A binding site made mostly of loops poses a chemical problem: its backbone and charged side chains are well served by water, and a partner must pay for the water it displaces. The site considered here, on an RNA-binding S4 domain-containing protein from Sphingomonas, combined such loops with a short stretch of helix. The binder was a nanobody, with residues numbered sequentially along the chain rather than by an antibody convention.

Target sequence: MADTTLRLDQFLCFARFARTRSIAQALIGEGHIRLDGRAIHKSSAQVKVGSVLGLPVGGQVRVVRVEAIPDRRGPAPEAQACYRDLV

Starting nanobody: QVQLQESGGGLVQAGGSLRLSCAASGRTVSTITVGWFRQAPGKEREFVAAVRRRGDTTYYADSVKGRFTISRDNAKNTVFLQMNSLKPEDTAVYYCAGSYILAGIIGARVYFYWGKGTQVTVSS

Structure prediction before any mutation:
């Protein structure tokens, strides 16, 4: 049974870590995103429930665990339900 | 907007069966993940079963596997929960819930459209 996954650029956009998919792609391309502890430059990297993301926030790294895979960029409460802060 | 309305609850003797219905309006039921949750008095709302949008994948809580079956009927725009071999511990208010989430669908926090609930009472 394969888990549902989503492209990293789509996840960052749908979960509201980036305003647009293009902004997400830029963040990924610049090496600002970690996925499961590794710097990732591929926008097409796959995110699943249980993935751990390192995200830049004001000069600090925010670490989140993916709790759900969204299918749209919804309101903030829907987006926030898809992850849990680890730090 | 999607609106959900449960029906089919009632009083049944242990070992009996009930079929709950969750009628959807505002959206086609195949475009949303539909879950059933239940809440007994003094307890937290718990996951029972779900059918994922975009496919026929189903999920069940361990406590109901083999006894309950969830299904979607697109012609009736309705999701059903067939409950067999009912036990007194199945007594609860049963809620139908909807979401656009594709994975991680066993938690109530990812459902944003809720019915008002239907009472199921299983007597010994």
């Amino acid at each position: 049974m394969a888990d549902t996954t989503l492209r990293l650029d789509q996840f960052l956009c749908f979960a509201r870590f980036a305003r647009t998919r293009s902004i997400a792609q830029a963040l990924i391309g610049e090496g600002h995103i970690r996925l499961d502890g590794r710097a990732i430059h591929k926008s097409s990297a796959q995110v699943k429930v249980g993935s751990v993301l390192g995200l830049p926030v004001g000069g600090q790294v925010r670490v989140v665990r993916v709790e759900a895979i969204p299918d749209r960029r919804g309101p903030a409460p829907e987006a926030q339900a898809c992850y849990r802060d680890l730090v | 907007q999607v609106q959900l309305q449960e029906s089919g609850g009632g009083l049944v003797q242990a070992g009996g069966s009930l079929r709950l219905s969750c009628a959807a309006s505002g959206r086609t039921v195949s475009t949303i993940t539909v879950g059933w949750f239940r809440q007994a008095p003094g307890k937290e709302r718990e996951f029972v079963a779900a059918v994922r949008r975009r496919g026929d994948t189903t999920y069940y809580a361990d406590s109901v596997k083999g006894r309950f079956t969830i299904s979607r009927d697109n012609a009736k725009n309705t999701v059903f929960l067939q409950m067999n071999s009912l036990k007194p511990e199945d007594t609860a208010v049963y809620y139908c819930a909807g979401s656009y989430i594709l994975a991680g669908i066993i938690g109530a926090r990812v459902y944003f459209y809720w019915g008002k609930g239907t009472q199921v009472t299983v007597s010994s």

All structures and binding changes described here were computed, not observed. Each variant was made from the best design so far, the incumbent, and compared with it.

## Variant 1: positions 103 and 110

Alanine 103 was changed to tyrosine and valine 110 to isoleucine, both in CDR3, the nanobody's third binding loop. Their original contacts were unknown, because the starting design could not be placed reliably on the target. The prediction gave reason to expect weaker binding from the pair. The variant could not be placed either, and neither enlargement could be blamed separately.

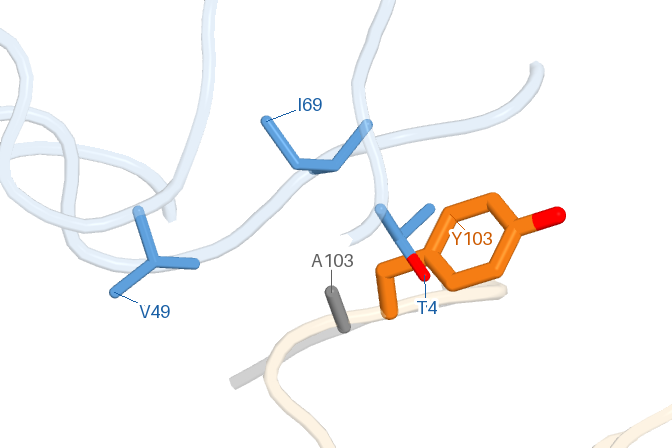
Alanine 103 to tyrosine, with the old side chain in gray, the new one in orange, and target Thr4, Val49 and Ile69 in blue. Here and below, any dashes link polar atoms that lie close in one sampled model; the discussion ignores those that don't recur across predictions.

## Variant 2: position 102

Leucine 102 to histidine exchanged an aliphatic CDR3 side chain for a polar ring. The substitution was predicted to weaken the interaction. No dependable structure emerged, although a loss of hydrophobic character was a possible cause.

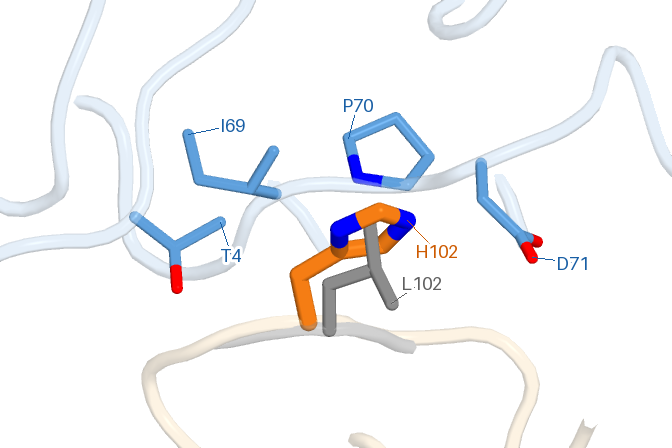
Leucine 102 to histidine, with target Thr4, Ile69, Pro70 and Asp71.

## Variant 3: position 101

Isoleucine 101 to leucine moved a branch point in CDR3 while preserving size. In predicted binding, the variant was essentially unchanged, and it was not kept. Its complex could be modelled, however, with Leu101 resting against target Ala68, Pro70 and Cys82. Leucine apparently fitted this nonpolar patch without offering an advantage over its isomer.

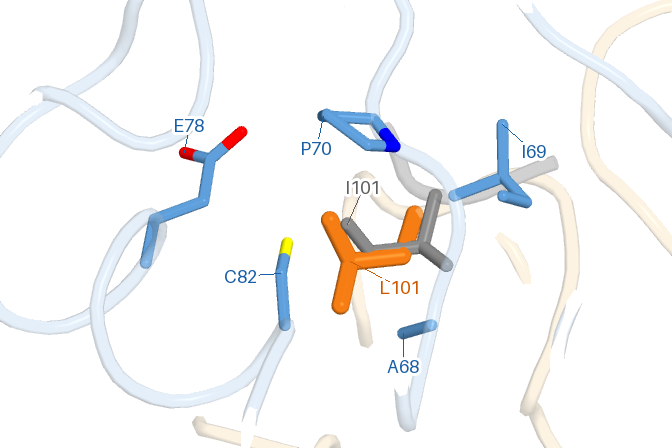
Isoleucine 101 to leucine, with target Ala68, Ile69, Pro70, Glu78 and Cys82.

## Variant 4: position 110

Valine 110 to aspartate put a negative charge at a nonpolar CDR3 position. Set against the incumbent, the variant was computed to underperform. Removing water from a carboxylate is costly, but the geometry was too uncertain to show whether that applied here.

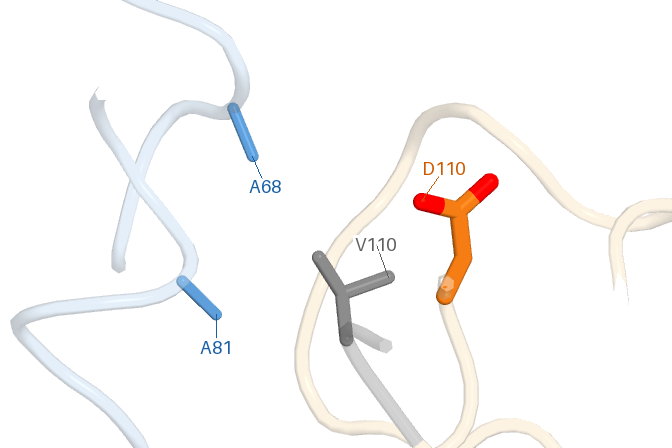
Valine 110 to aspartate, with target Ala68 and Ala81.

## Variant 5: position 108

Alanine 108 to glutamate introduced an acid elsewhere in CDR3. Modelled binding strength seemed level with that of the incumbent, which was retained. Such tolerance would suit a position facing solvent, though no reliable structure confirmed it.

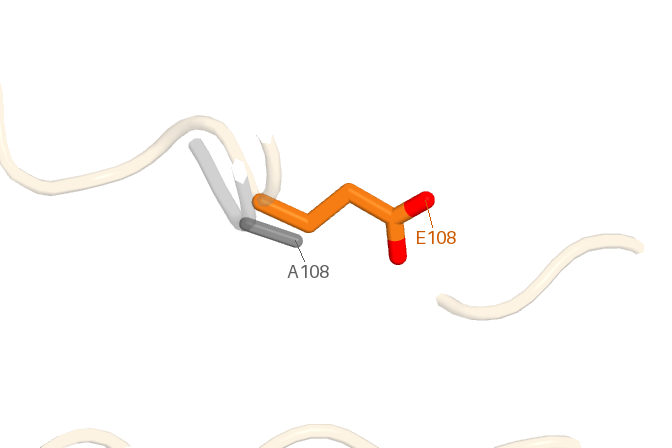
Alanine 108 to glutamate, with no target residue near enough to be drawn.

## Variant 6: position 103

Alanine 103 to asparagine replaced a methyl group with a larger, polar side chain. There was reason to expect weaker binding as a result. The contacts remained unresolved. Both variants that enlarged this residue had lost ground, hinting at limited room, although only this one isolated the position.

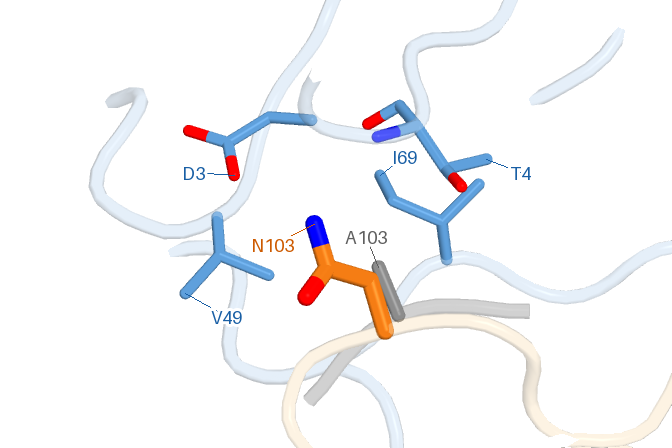
Alanine 103 to asparagine, with target Asp3, Thr4, Val49 and Ile69.

## Variant 7: position 102

Leucine 102 to asparagine roughly preserved the branched shape while making it polar. The main finding was a weaker predicted interaction. Although the complex was again uncertain, the agreement with histidine suggested that polarity was unwelcome here.

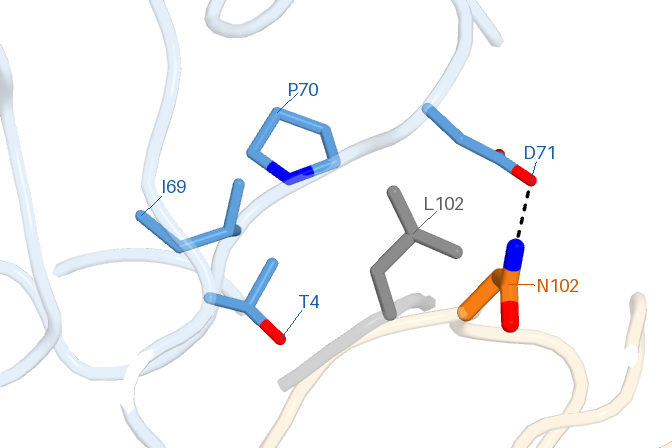
Leucine 102 to asparagine, with target Thr4, Ile69, Pro70 and Asp71.

## Variant 8: position 100

Tyrosine 100 to aspartate exchanged a broad aromatic ring in CDR3 for a short acid. As far as computed binding went, the variant was impaired. Without a trustworthy placement, the lost ring and the added charge could not be distinguished as causes.

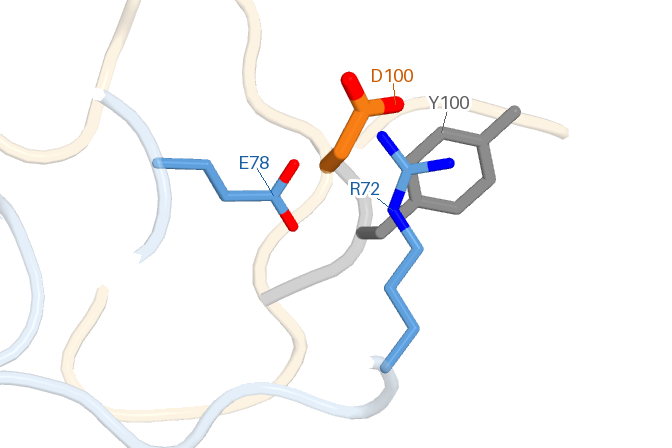
Tyrosine 100 to aspartate, with target Arg72 and Glu78.

## Variant 9: position 102

Leucine 102 to methionine supplied an unbranched, flexible hydrophobic chain. In the prediction it roughly matched the incumbent, and it was not adopted. No contacts could be assigned, but the contrast with the polar substitutions suggested that nonpolar character mattered more than exact shape.

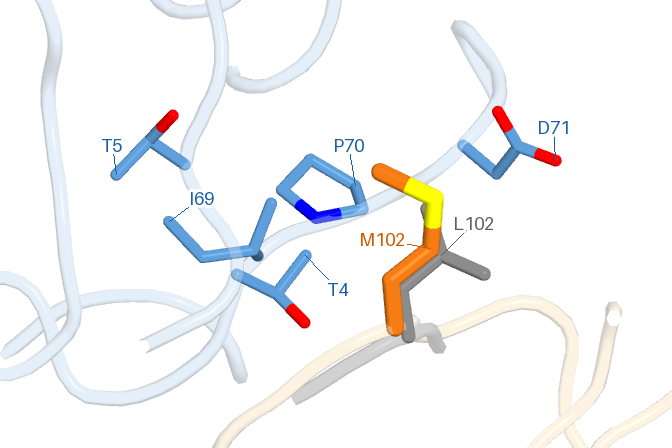
Leucine 102 to methionine, with target Thr4, Thr5, Ile69, Pro70 and Asp71.

## Variant 10: position 102

Leucine 102 to alanine cut the side chain back to a methyl group. Predicted binding strength appeared lower than for the incumbent. The binding mode stayed undefined, but since alanine adds no polar group, the position probably needed bulk as well.

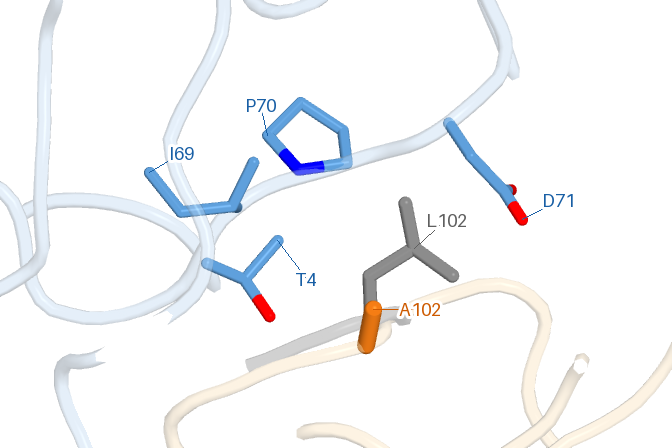
Leucine 102 to alanine, with target Thr4, Ile69, Pro70 and Asp71.

## Variant 11: positions 110 and 112

Valine 110 to isoleucine was combined with phenylalanine 112 to tyrosine, adding a carbon and a hydroxyl to CDR3. The calculation pointed to weaker binding, with no reliable contacts to explain it. Ile110 had now appeared in two unfavorable pairs but never alone, so its own effect remained unknown.

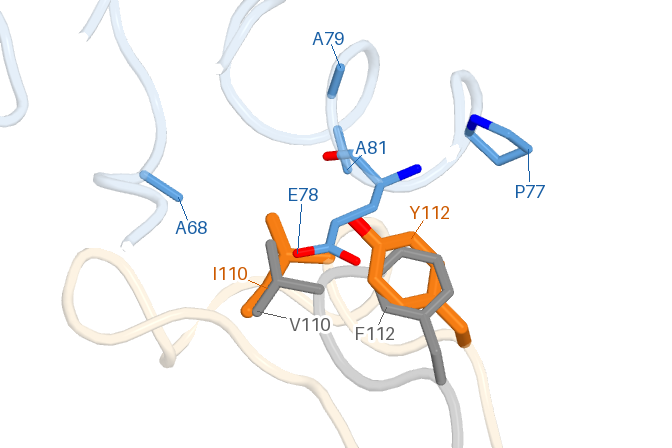
Valine 110 to isoleucine and phenylalanine 112 to tyrosine, with target Ala68, Pro77, Glu78, Ala79 and Ala81.

## Variant 12: position 53

Arginine 53 to asparagine replaced a long cation with a short, neutral amide in CDR2, the second binding loop. The incumbent was still the starting design, so the arginine had no known partners. This substitution greatly strengthened the predicted interaction, and the variant became the incumbent.

The complex was now well defined, with Asn53 hydrogen bonded to target Asp71. Charge alone would have recommended arginine beside an aspartate. A plausible inference was that arginine was too large for this position, and that shortening it let the neighboring loops settle onto the target.

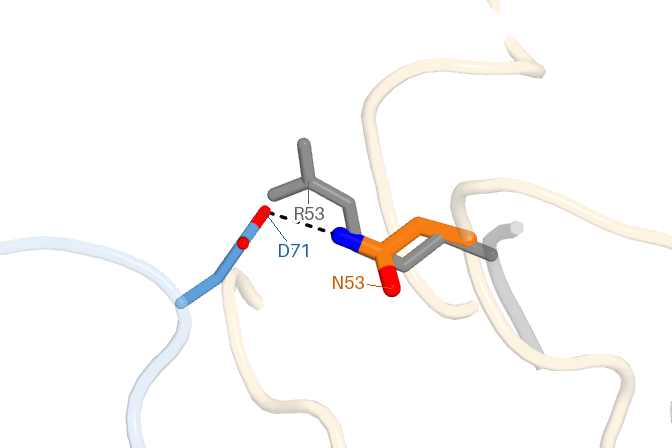
Arginine 53 to asparagine, with target Asp71.

## Variant 13: position 100

Tyrosine 100 to phenylalanine removed a hydroxyl group. In the incumbent, Tyr100 lay against target Arg72 and shared a main-chain hydrogen bond with target Asp71. In terms of modelled binding, the variant was about the same, and tyrosine stayed. Phe100 preserved both interactions, suggesting that the hydroxyl contributed little.

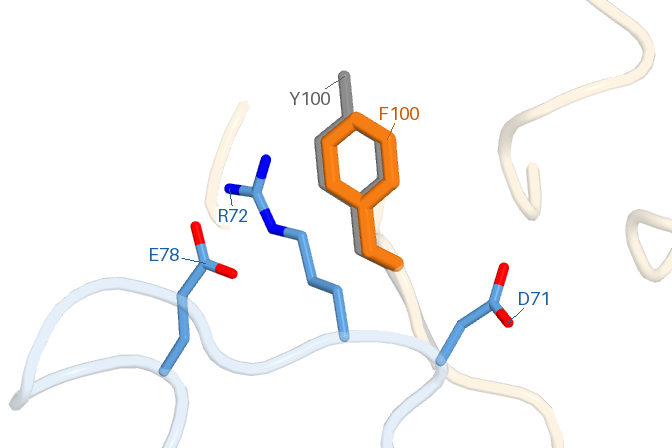
Tyrosine 100 to phenylalanine, with target Asp71, Arg72 and Glu78.

## Variant 14: position 102

Leucine 102 to alanine was tried again, now alongside Asn53. The leucine packed against target Thr4, Ile69 and Asp71, and its backbone was hydrogen bonded to that of Ile69. Compared with the incumbent, the variant was predicted to fall short.

Ala102 kept the backbone bond but lost the packing, and a new contact between binder Ile101 and target Pro70 did not compensate. The value of leucine therefore seemed to lie in the surface its side chain covered.

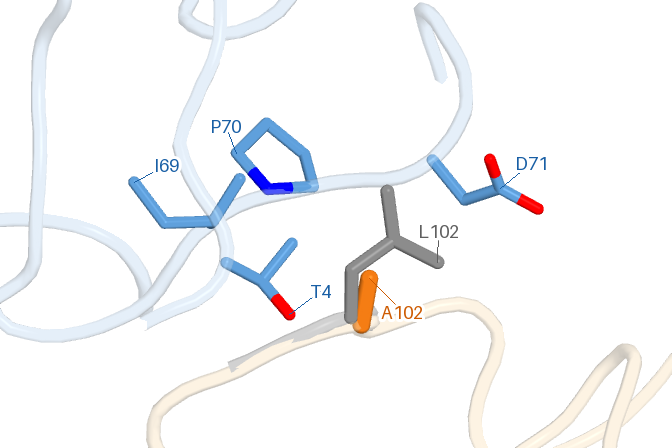
Leucine 102 to alanine, shown with target Thr4, Ile69, Pro70 and Asp71.

## Variant 15: position 53

Asparagine 53 to serine shortened the side chain that hydrogen bonded to target Asp71. Computed binding strength came out higher than for the incumbent, and serine was carried forward.

Ser53 only grazed Asp71, so the contacts did not explain the gain. The progression from arginine through asparagine to serine was more consistent with a preference for small size than with a need for that particular hydrogen bond.

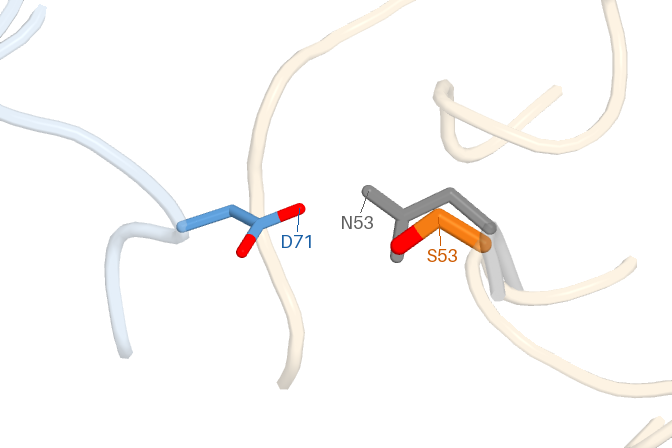
Asparagine 53 to serine, with target Asp71.

## Variant 16: positions 52 and 101

Arginine 52 to tyrosine in CDR2 accompanied isoleucine 101 to arginine in CDR3. Arg52 had hydrogen bonded to target Thr4, while Ile101 made only glancing contact with target Ala68, Ile69, Pro70 and Asp71. There was reason to expect much weaker binding from this pair, and it was discarded.

The nanobody could no longer be placed with confidence. A charge forced against a largely nonpolar patch was one possible cause and the loss of the Arg52 bond another, but the variant could not separate them.

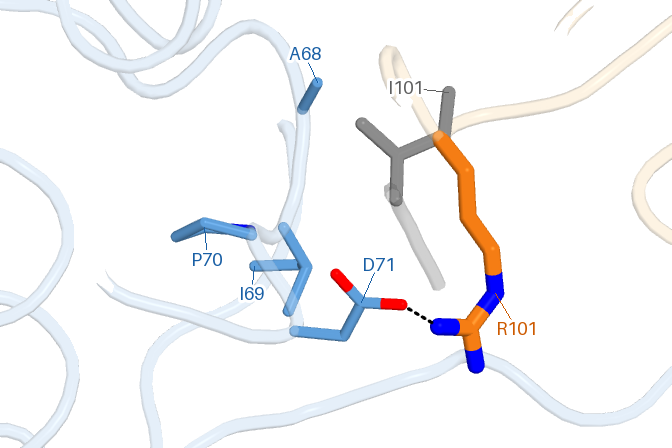
Isoleucine 101 to arginine, with target Ala68, Ile69, Pro70 and Asp71.

## Variant 17: position 101

Isoleucine 101 to methionine lengthened the side chain that had merely brushed the target from Ala68 to Asp71. The effect was to strengthen the modelled interaction, making this variant the incumbent.

Met101 packed against target Ala68, Pro70, Glu78 and Cys82, spanning loop and helix, although binder Leu102 lost its packing on target Ile69. Leucine at 101 had reached the same residues except Glu78 without benefit, so the extra reach may have mattered. That comparison was imperfect, since the leucine variant still carried Arg53.

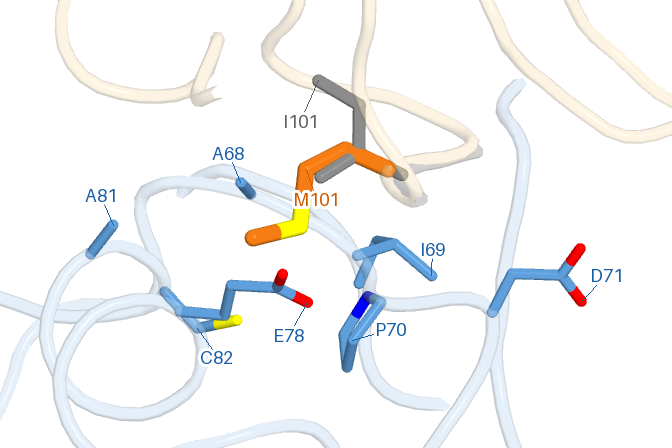
Isoleucine 101 to methionine, with target residues including Ala68, Pro70, Glu78 and Cys82.

## Variant 18: positions 101 and 102

Methionine 101 to phenylalanine and leucine 102 to phenylalanine placed aromatic rings at adjacent positions. Met101 had bridged the target's loop and helix, while Leu102 lay against target Asp71 and bonded to the backbone of Ile69. In predicted binding, the variant was improved, and both substitutions were kept.

Phe101 retained the methionine's partners and added target Ile69 and Ala81. Phe102 preserved the backbone bond and covered target Asp3, Thr4, Thr5 and Leu6 as well as Ile69, Pro70 and Asp71. The broad, rigid rings probably filled the interface more completely, though neither could be credited alone.

The CDR2 contacts also shifted. Binder Arg52 gave up its hydrogen bond to target Thr4 for one to the backbone of Asp3, against which it also packed. Binder Ser53 gained a hydrogen bond to target Asp71, while binder Arg54 ceased to pack against that residue.

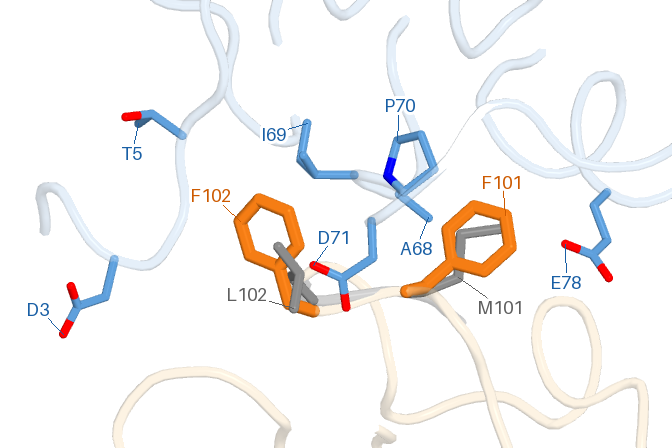
Methionine 101 and leucine 102 each to phenylalanine, with target Asp3, Thr5, Ala68, Ile69, Pro70, Asp71 and Glu78.

## The resulting interface

Variant 18 was the best design overall, with far better predicted binding than the start. Its net substitutions were arginine 53 to serine, isoleucine 101 to phenylalanine and leucine 102 to phenylalanine.

Final nanobody: QVQLQESGGGLVQAGGSLRLSCAASGRTVSTITVGWFRQAPGKEREFVAAVRSRGDTTYYADSVKGRFTISRDNAKNTVFLQMNSLKPEDTAVYYCAGSYFFAGIIGARVYFYWGKGTQVTVSS

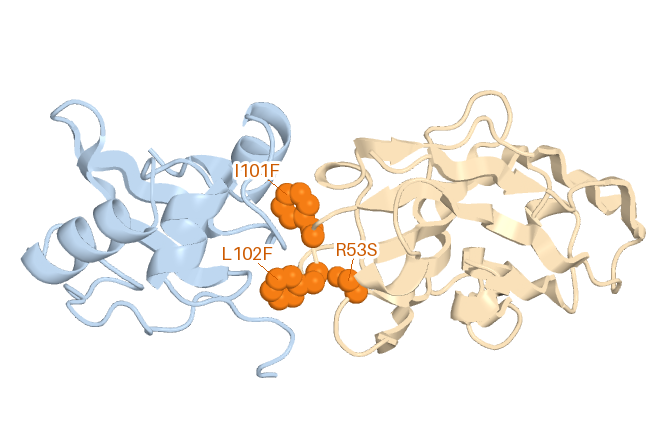
The whole final complex, with the target in pale blue, the binder in pale orange and the side chains that differ from the start as orange spheres.

The predictions favored a CDR3 whose backbone paired with the target's loop, with Tyr100 bonded to target Asp71, and Phe102 and Ala103 to target Ile69. On that frame they favored large hydrophobic side chains at 101, between the target's loop and helix, and at 102, toward its amino terminus. Either tyrosine or phenylalanine served at 100 against target Arg72, while alanine at 103 fitted against target Thr4 and Ile69. In CDR2, a small polar residue was preferred at 53, beside the salt bridge from binder Arg54 to target Asp71.

Other modelled contacts completed the interface but were never tested singly. Besides the link from binder Arg52 to target Asp3, binder Arg109 bonded to the backbone of target Ala81 and Tyr83, binder Phe112 rested on target Pro77, Glu78 and Ala81, and binder Tyr113 hydrogen bonded to target Arg72 and Glu78.

In the binder, the predictions disfavored arginine at 53, polar or very small residues at 102, asparagine at 103, aspartate at 100 or 110, and especially the combination of Tyr52 with Arg101. Above all, they favored broad nonpolar packing at 101 and 102, with a compact side chain at 53.